Substitutions in a nanobody against a PVC-group toxin

The nanobody covered an exposed strand of its target, a toxin from the PVC group, along with the loops at either end, parts of a neighbouring strand and patches on two helices. This surface mixed hydrophobic side chains with polar ones and accessible backbone groups.

Target sequence: MKKVFDWNNAKNKKLIKERHISFEAVVSLIESGNIIALVTGKGKYAHQKQFIVELNRYIYVIPFVEDEKKIFLKTIIPSRRLTKKFLSGGTGHEKI

Starting nanobody: QVQLQESGGGLVQAGGSLRLTCALSERTFQMGVNGWFRQPPGKEREFVASLFVWDGRTHYTDSVKGRFTISRDNAENTLYLQMNSLKTEDTAVYYCAAGYSRGSRSSSGYLYWGQGTQVTVSS

Predicted complex (target, then binder):
Amino acid sequence: MKKVFDWNNAKNKKLIKERHISFEAVVSLIESGNIIALVTGKGKYAHQKQFIVELNRYIYVIPFVEDEKKIFLKTIIPSRRLTKKFLSGGTGHEKI
Amino acid sequence: QVQLQESGGGLVQAGGSLRLTCALSERTFQMGVNGWFRQPPGKEREFVASLFVWDGRTHYTDSVKGRFTISRDNAENTLYLQMNSLKTEDTAVYYCAAGYSRGSRSSSGYLYWGQGTQVTVSS
Repeated sequence: MKKVFDWNNAKNKKLIKERHISFEAVVSLIESGNIIALVTGKGKYAHQKQFIVELNRYIYVIPFVEDEKKIFLKTIIPSRRLTKKFLSGGTGHEKI
Repeated sequence: QVQLQESGGGLVQAGGSLRLTCALSERTFQMGVNGWFRQPPGKEREFVASLFVWDGRTHYTDSVKGRFTISRDNAENTLYLQMNSLKTEDTAVYYCAAGYSRGSRSSSGYLYWGQGTQVTVSS
């Protein structure tokens, strides 16, 4: 299954300017399978999903919605809490 | 909290089939990769198969290619390992695990593990 990624172009320009990260960079991670986790909303919010990804040793949350053909990315949110959870406290993923 | 529990292990004759099941307790938070590992008697735990949760891509160790199939039922939040054409060399404790794609063929890429289920293949 391959869906088309989409986003608001003005939002992307703002993210690049203010946070130095783009939807294109995030899509590259997702398409290569480099996803930390997928989060689904609870109950009536089950359509509200989030990609959790790592980029440059920091964790980002990418809220999105999808239909059968498209994935619409809403924004890119840096997460200090998840960075601490997955990158500084996670000893099991650093060696075999 | 992510918890994994294997079932479906047992004694089976060579040439037979067995399906392992792994129940994942958390439905709203899914790690990016699910995997199966095994520990043969007297040996270290080794990679068997992995599945990328987002796109369904799979990888297998060479010795099980064509015989084993990893799959996932998203509605049941369940991971499977279908094992066909079993050999005595497949005898091991089998573990399911959840992690993320970096290191998906290495145990170090997996954060959550089940307790294991014994598979014994008799000649």

All structures and binding outcomes here were computed, and none was measured. Residues are numbered sequentially along each chain, not by an antibody scheme.

In the starting model, the binder's CDR1 loop ran along the strand, with Thr28, Gln30 and Gly32 forming backbone-to-backbone hydrogen bonds to target Thr40, Leu38 and Ile36, respectively. CDR2 lay near target Ile30 to Gly33, and CDR3 reached target Asn34, Glu54 and Phe86. Each new design was made from, and compared with, the working design, meaning the best so far.

Threonine 28 to leucine in CDR1 sent predicted binding far down from the starting design. Thr28 had paired with the backbone of target Thr40, but the variant could not be placed reliably. Leucine retains the same backbone groups, so its larger, nonpolar side chain may have suited this end of the strand poorly.

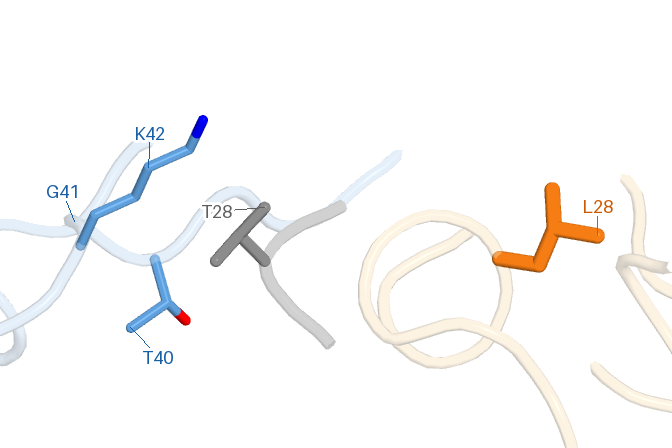
Threonine 28 to leucine, overlaid on the earlier pose, with the old side chain gray, the new one orange and target Thr40, Gly41 and Lys42 blue. The close-ups each come from a single predicted structure, whose polar contacts are dashed; some don't hold up in repeat predictions, and the text doesn't count them.

Tryptophan 54 to serine in CDR2, with arginine 102 to lysine in CDR3, strongly disfavored predicted binding. Trp54 had rested against target Ile30, Ile35, Phe51 and Ile71, and Arg102 had formed a salt bridge with target Glu54. No dependable complex emerged. Serine offers little to a hydrophobic patch and lysine has a shorter reach than arginine, so either could have contributed.

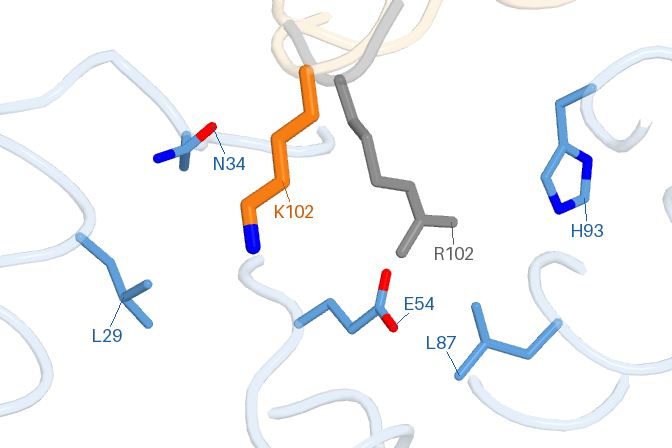
Arginine 102 to lysine, overlaid on the earlier pose, near target Asn34, Glu54 and Leu87.

Phenylalanine 29 to glutamine with glutamine 30 to phenylalanine was predicted to bind far more weakly. In CDR1, Phe29 had covered target Ala37, Val39 and Phe86, while Gln30 paired with target Leu38. The variant's position was uncertain. Neighbouring side chains in an extended segment point opposite ways, so the swap may have taken the ring away from its hydrophobic partners.

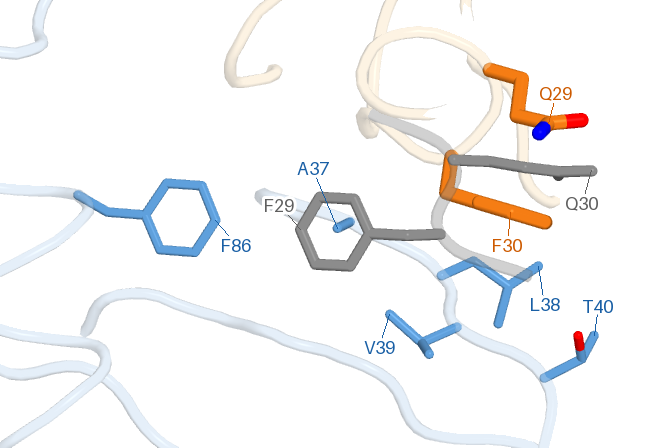
Phenylalanine 29 to glutamine and glutamine 30 to phenylalanine, beside target Ala37 to Thr40 and Phe86.

Glycine 32 to tyrosine with arginine 57 to glutamate produced much looser modelled binding. Gly32 had paired with target Ile36, and Arg57 in CDR2 had bonded to the backbone of target Glu31 and touched Ser32. With no trustworthy placement to inspect, crowding by tyrosine and repulsion between glutamates both remained possible causes.

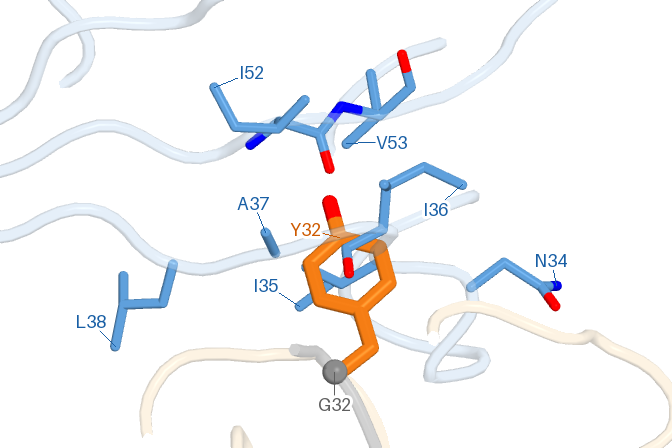
Glycine 32 to tyrosine, overlaid on the earlier pose, beside target Asn34 to Leu38.

The variant with glutamine 30 to valine and aspartate 55 to asparagine ranked higher for predicted binding and became the working design. Val30 kept the backbone bond to target Leu38. In CDR2, Asp55 had only grazed target Glu31, whereas Asn55 hydrogen-bonded to the backbone of Glu31 and Ser32. Binder Ser101 lost its bond to target Gly33. Valine favors extended backbones, and asparagine can donate hydrogen bonds where aspartate cannot, so either may have helped.

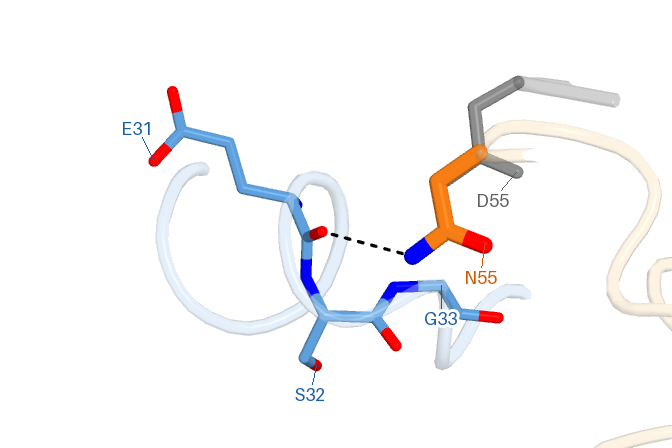
Aspartate 55 to asparagine, beside target Glu31, Ser32 and Gly33.

With tyrosine 112 to arginine in CDR3, the binder was predicted to underperform the working design. Neither residue held a steady target contact, and binder Tyr100 gained packing against target Phe86. The contacts did not explain the decline.

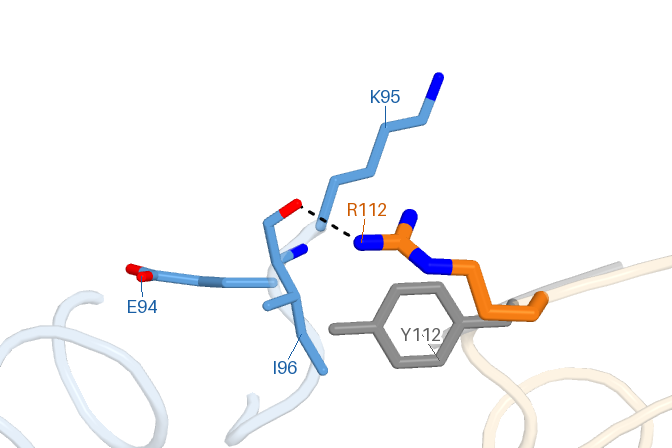
Tyrosine 112 to arginine, with target Glu94, Lys95 and Ile96.

Glycine 32 to histidine with arginine 102 to lysine brought predicted binding down. His32 kept the backbone bond to target Ile36 and added packing against Ile35, but Lys102 did not maintain the salt bridge to target Glu54. Binder Phe52 also left target Gly33, and Asn55 lost its bonds to the target backbone. A positive charge alone seemed insufficient to preserve the bridge.

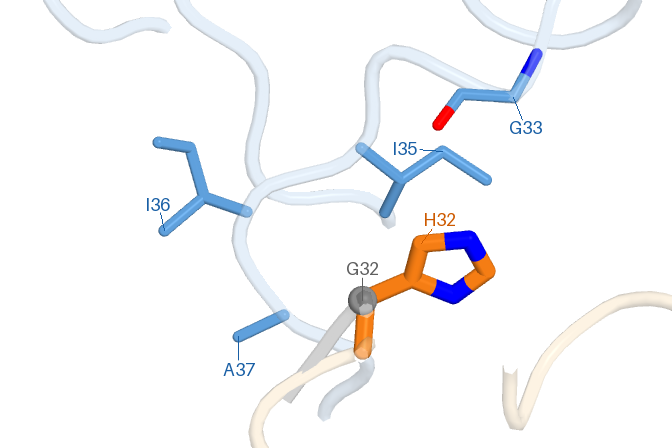
Glycine 32 to histidine, beside target Gly33, Ile35, Ile36 and Ala37.

Glycine 99 to glutamine in CDR3 strongly disfavored computed binding. Gly99 had only brushed target Ile36, yet the variant had no convincing placement. The loop may have depended on glycine's small size or its wider range of backbone angles.

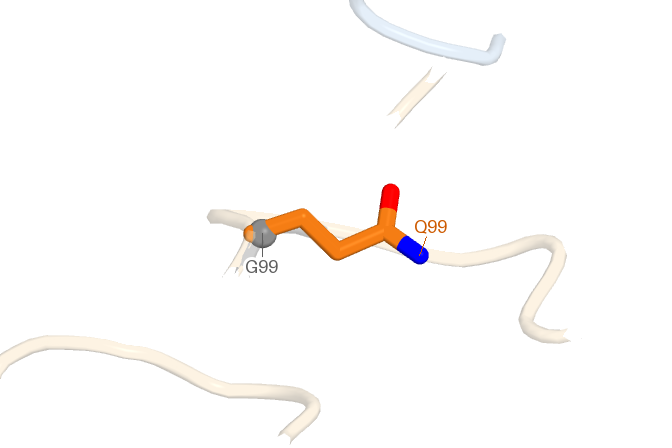
Glycine 99 to glutamine, with no target residue close enough to draw.

Tyrosine 112 to isoleucine came out weaker in predicted binding than the working design. Ile112 touched target Ile96, where tyrosine had no lasting partner, but the added contact apparently did not make up for losing tyrosine.

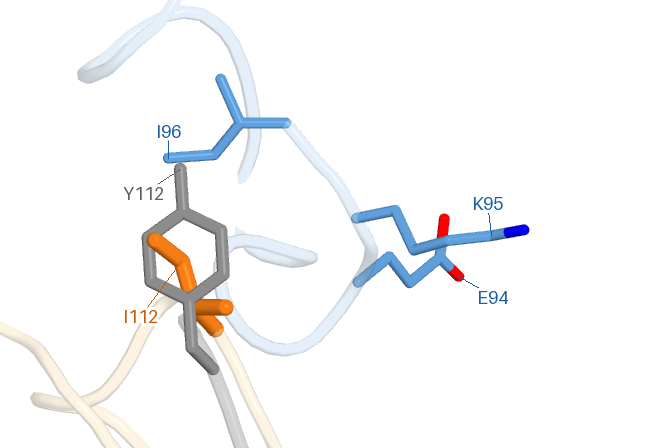
Tyrosine 112 to isoleucine, with target Glu94, Lys95 and Ile96.

Tyrosine 112 to methionine produced looser predicted binding. Neither side chain engaged the target consistently. Tyrosine may have supported the binder's own loop, although the contacts could not establish this.

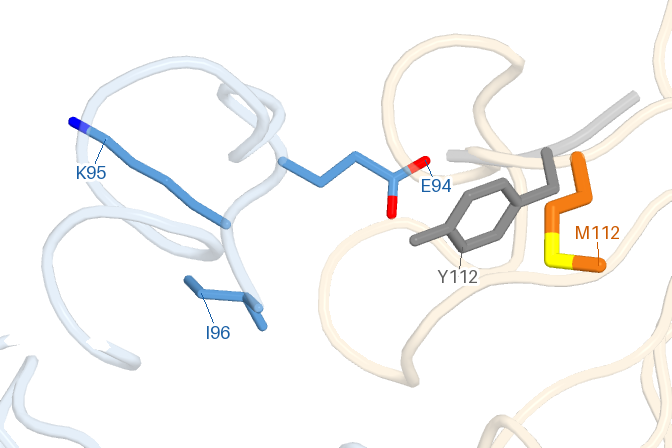
Tyrosine 112 to methionine, with target Glu94, Lys95 and Ile96.

Benchmarked against the working design, glycine 32 to phenylalanine with phenylalanine 52 to serine ranked far lower for predicted binding. Gly32 had paired with target Ile36, and Phe52 in CDR2 had lain over target Gly33. The new complex was too uncertain to read. A ring at position 32 may have crowded the strand, or serine may have left Gly33 uncovered.

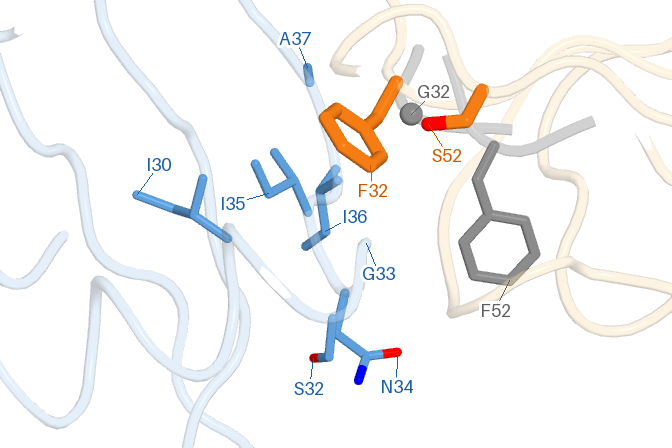
Glycine 32 to phenylalanine and phenylalanine 52 to serine, beside target Ser32 to Ala37.

With phenylalanine 29 to tyrosine and tyrosine 100 to tryptophan, the binder underperformed in the predictions. Tyr29 retained the packing against target Ala37 and Val39. In CDR3, Trp100 stayed on target Ile36 and exchanged tyrosine's hydrogen bond to the Phe86 backbone for packing against Phe86 and Leu87. The cost may have come from that exchange or from placing Tyr29's hydroxyl near nonpolar surface.

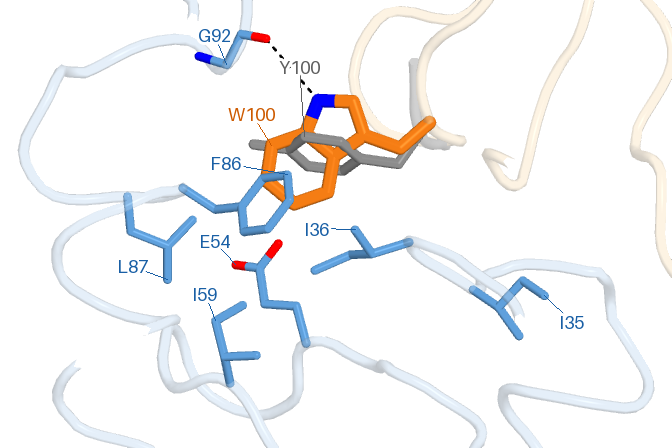
Tyrosine 100 to tryptophan, among target Ile36, Glu54, Phe86 and Leu87.

Phenylalanine 52 to methionine with tyrosine 112 to phenylalanine moved modelled binding down. Met52 still covered target Gly33, and position 112 still had no regular partner, so the contacts offered no explanation.

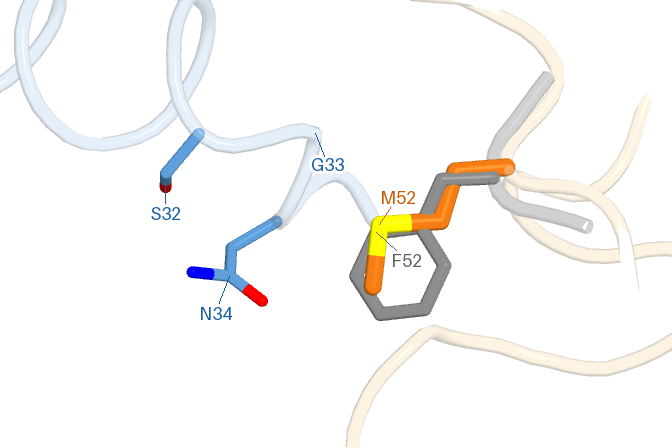
Phenylalanine 52 to methionine, beside target Ser32, Gly33 and Asn34.

Glycine 32 to asparagine with phenylalanine 52 to arginine had a roughly neutral influence on predicted binding. Asn32 kept the pairing with target Ile36, touched Ile35 and bonded to the backbone of Gly33 and Ile35. Arg52 replaced the packing on target Gly33 with a hydrogen bond. However, binder Asn55 lost its bonds to target Glu31 and Ser32, and Ser101 its packing on target Asn34. Gains and losses may have cancelled, and the pair was not kept.

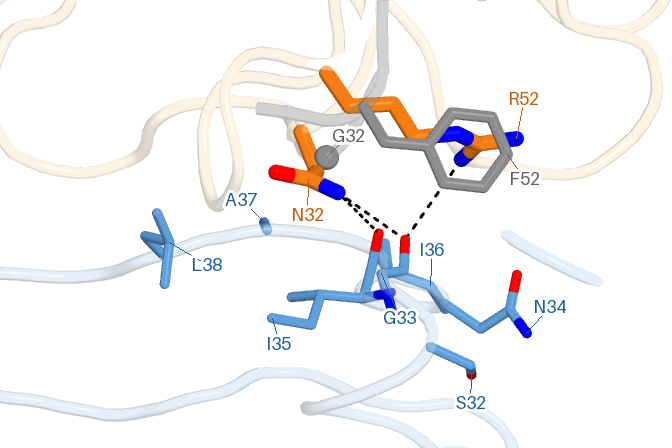
Glycine 32 to asparagine and phenylalanine 52 to arginine, beside target Ser32 to Leu38.

Arginine 102 to asparagine with tyrosine 112 to leucine was far weaker in computed binding. The short, neutral Asn102 scarcely reached target Glu54, Leu112 remained without a steady contact, and the binder shifted on the target. Losing the salt bridge probably mattered, though replacing Tyr112 had been costly by itself.

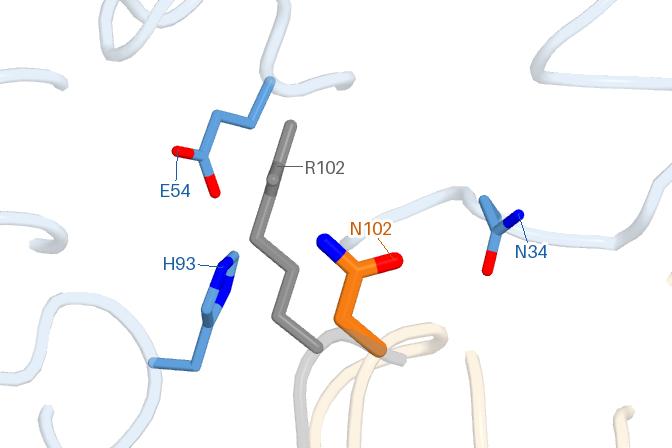
Arginine 102 to asparagine, with target Asn34, Glu54 and His93.

Threonine 28 to alanine with serine 101 to phenylalanine produced much looser predicted binding. Thr28 had paired with target Thr40, and Ser101 had nestled against target Asn34 and hydrogen-bonded to it. No reliable arrangement was found. Both substitutions removed a hydroxyl and phenylalanine added bulk, but their effects could not be separated.

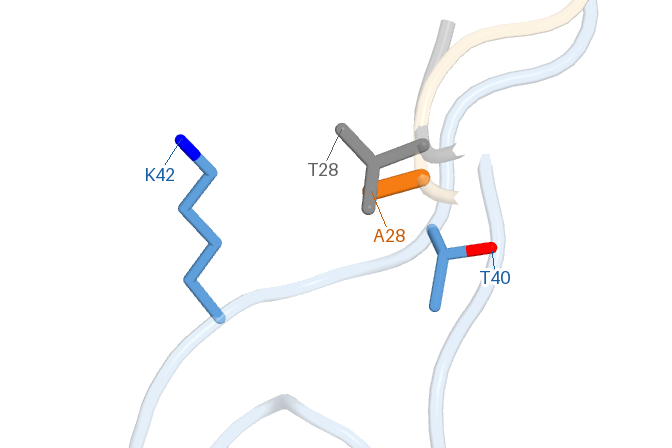
Threonine 28 to alanine, beside target Thr40 and Lys42.

The variant with threonine 28 to asparagine and tyrosine 100 to tryptophan ranked higher for predicted binding, and both substitutions were carried forward. Asn28 kept the backbone pairing with target Thr40 and added hydrogen bonds to the backbone of Thr40 and Gly41. Trp100 gave up the bond to target Phe86 and lay against Ile36, Glu54 and Leu87. Since Trp100 had also appeared in a weaker design, the new amide was a plausible source of the gain, though it was never tested alone.

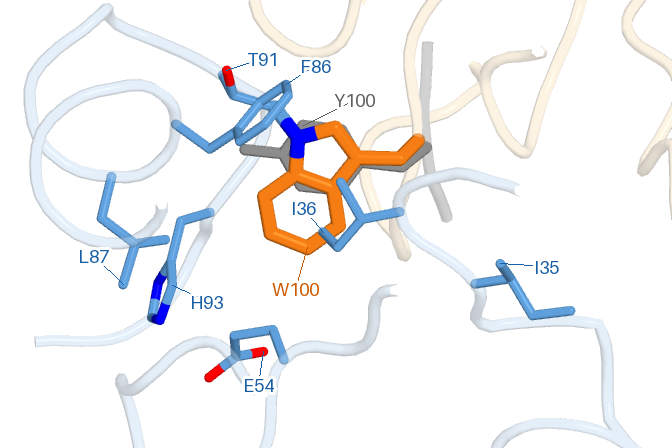
Tyrosine 100 to tryptophan, among target Ile36, Glu54, Leu87 and His93.

With tryptophan 100 to arginine, the binder was predicted to perform about like the working design, which kept Trp100. Arg100 retained packing against target Ile36 but not Glu54 or Leu87. Its long aliphatic stem may have stood in for the ring, suggesting that Ile36 was the more important partner.

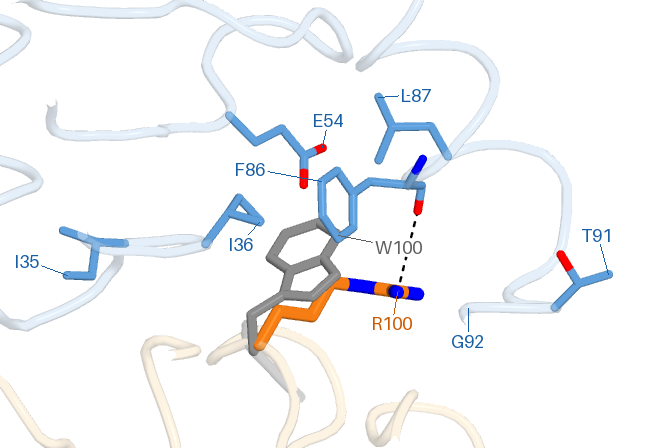
Tryptophan 100 to arginine, among target Ile36, Glu54, Phe86 and Leu87.

Tryptophan 54 to leucine in CDR2 brought predicted binding up and was kept. In the working design, Trp54 had contacted target Ile30, Leu38, Phe51 and Ile71, whereas Leu54 settled against Ile35. The reduced contact did not explain the gain, although a smaller hydrophobic side chain may have fitted with less strain.

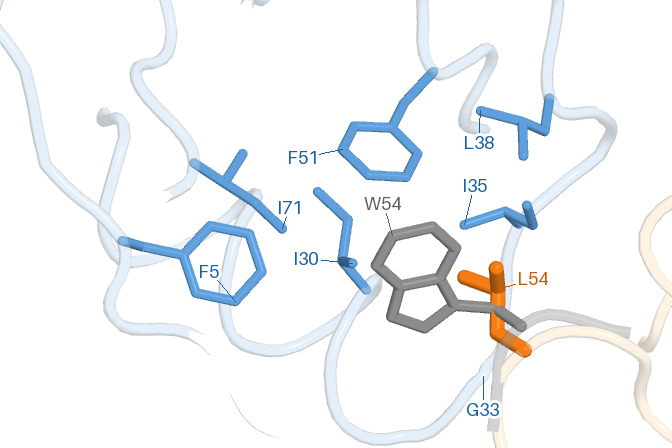
Tryptophan 54 to leucine, among target Ile30, Ile35, Leu38, Phe51 and Ile71.

This last design was the best overall, carrying Asn28, Val30, Leu54, Asn55 and Trp100. It ranked far above the start for predicted binding, and its interface was modelled with confidence.

Final nanobody: QVQLQESGGGLVQAGGSLRLTCALSERNFVMGVNGWFRQPPGKEREFVASLFVLNGRTHYTDSVKGRFTISRDNAENTLYLQMNSLKTEDTAVYYCAAGWSRGSRSSSGYLYWGQGTQVTVSS

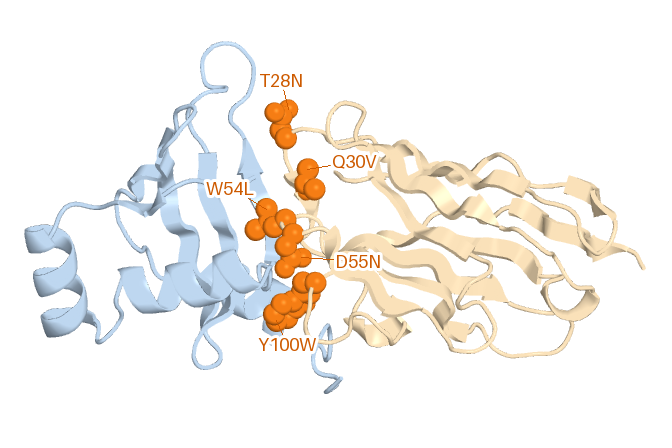
The whole final complex, with the target pale blue, the binder pale orange and side chains that differ from the start as orange spheres.

Overall, the predictions favored a binder whose positions 28, 30 and 32 paired with the backbone of target Thr40, Leu38 and Ile36. The best combination had an amide at 28, phenylalanine at 29 over target Ala37 and Val39, valine at 30, methionine at 31 against target Ile36, and glycine at 32. In CDR2, they favored phenylalanine at 52 over target Gly33, a medium-sized hydrophobic residue at 54 against target Ile35, and a neutral hydrogen-bond donor at 55 near target Ser32. In CDR3, they favored a large side chain at 100 covering target Ile36, a small polar one at 101 beside target Asn34, and arginine at 102 bridging to target Glu54. Binder Leu111, never varied, rested on target Phe86.

The predictions disfavored leucine at binder position 28, glutamine at 99 and every replacement tried for Tyr112, even though the last two positions had little target contact. On the less certain evidence of paired substitutions, they also argued against rings at 32 or 101, polar replacements at 29 or 54, and giving up Arg102.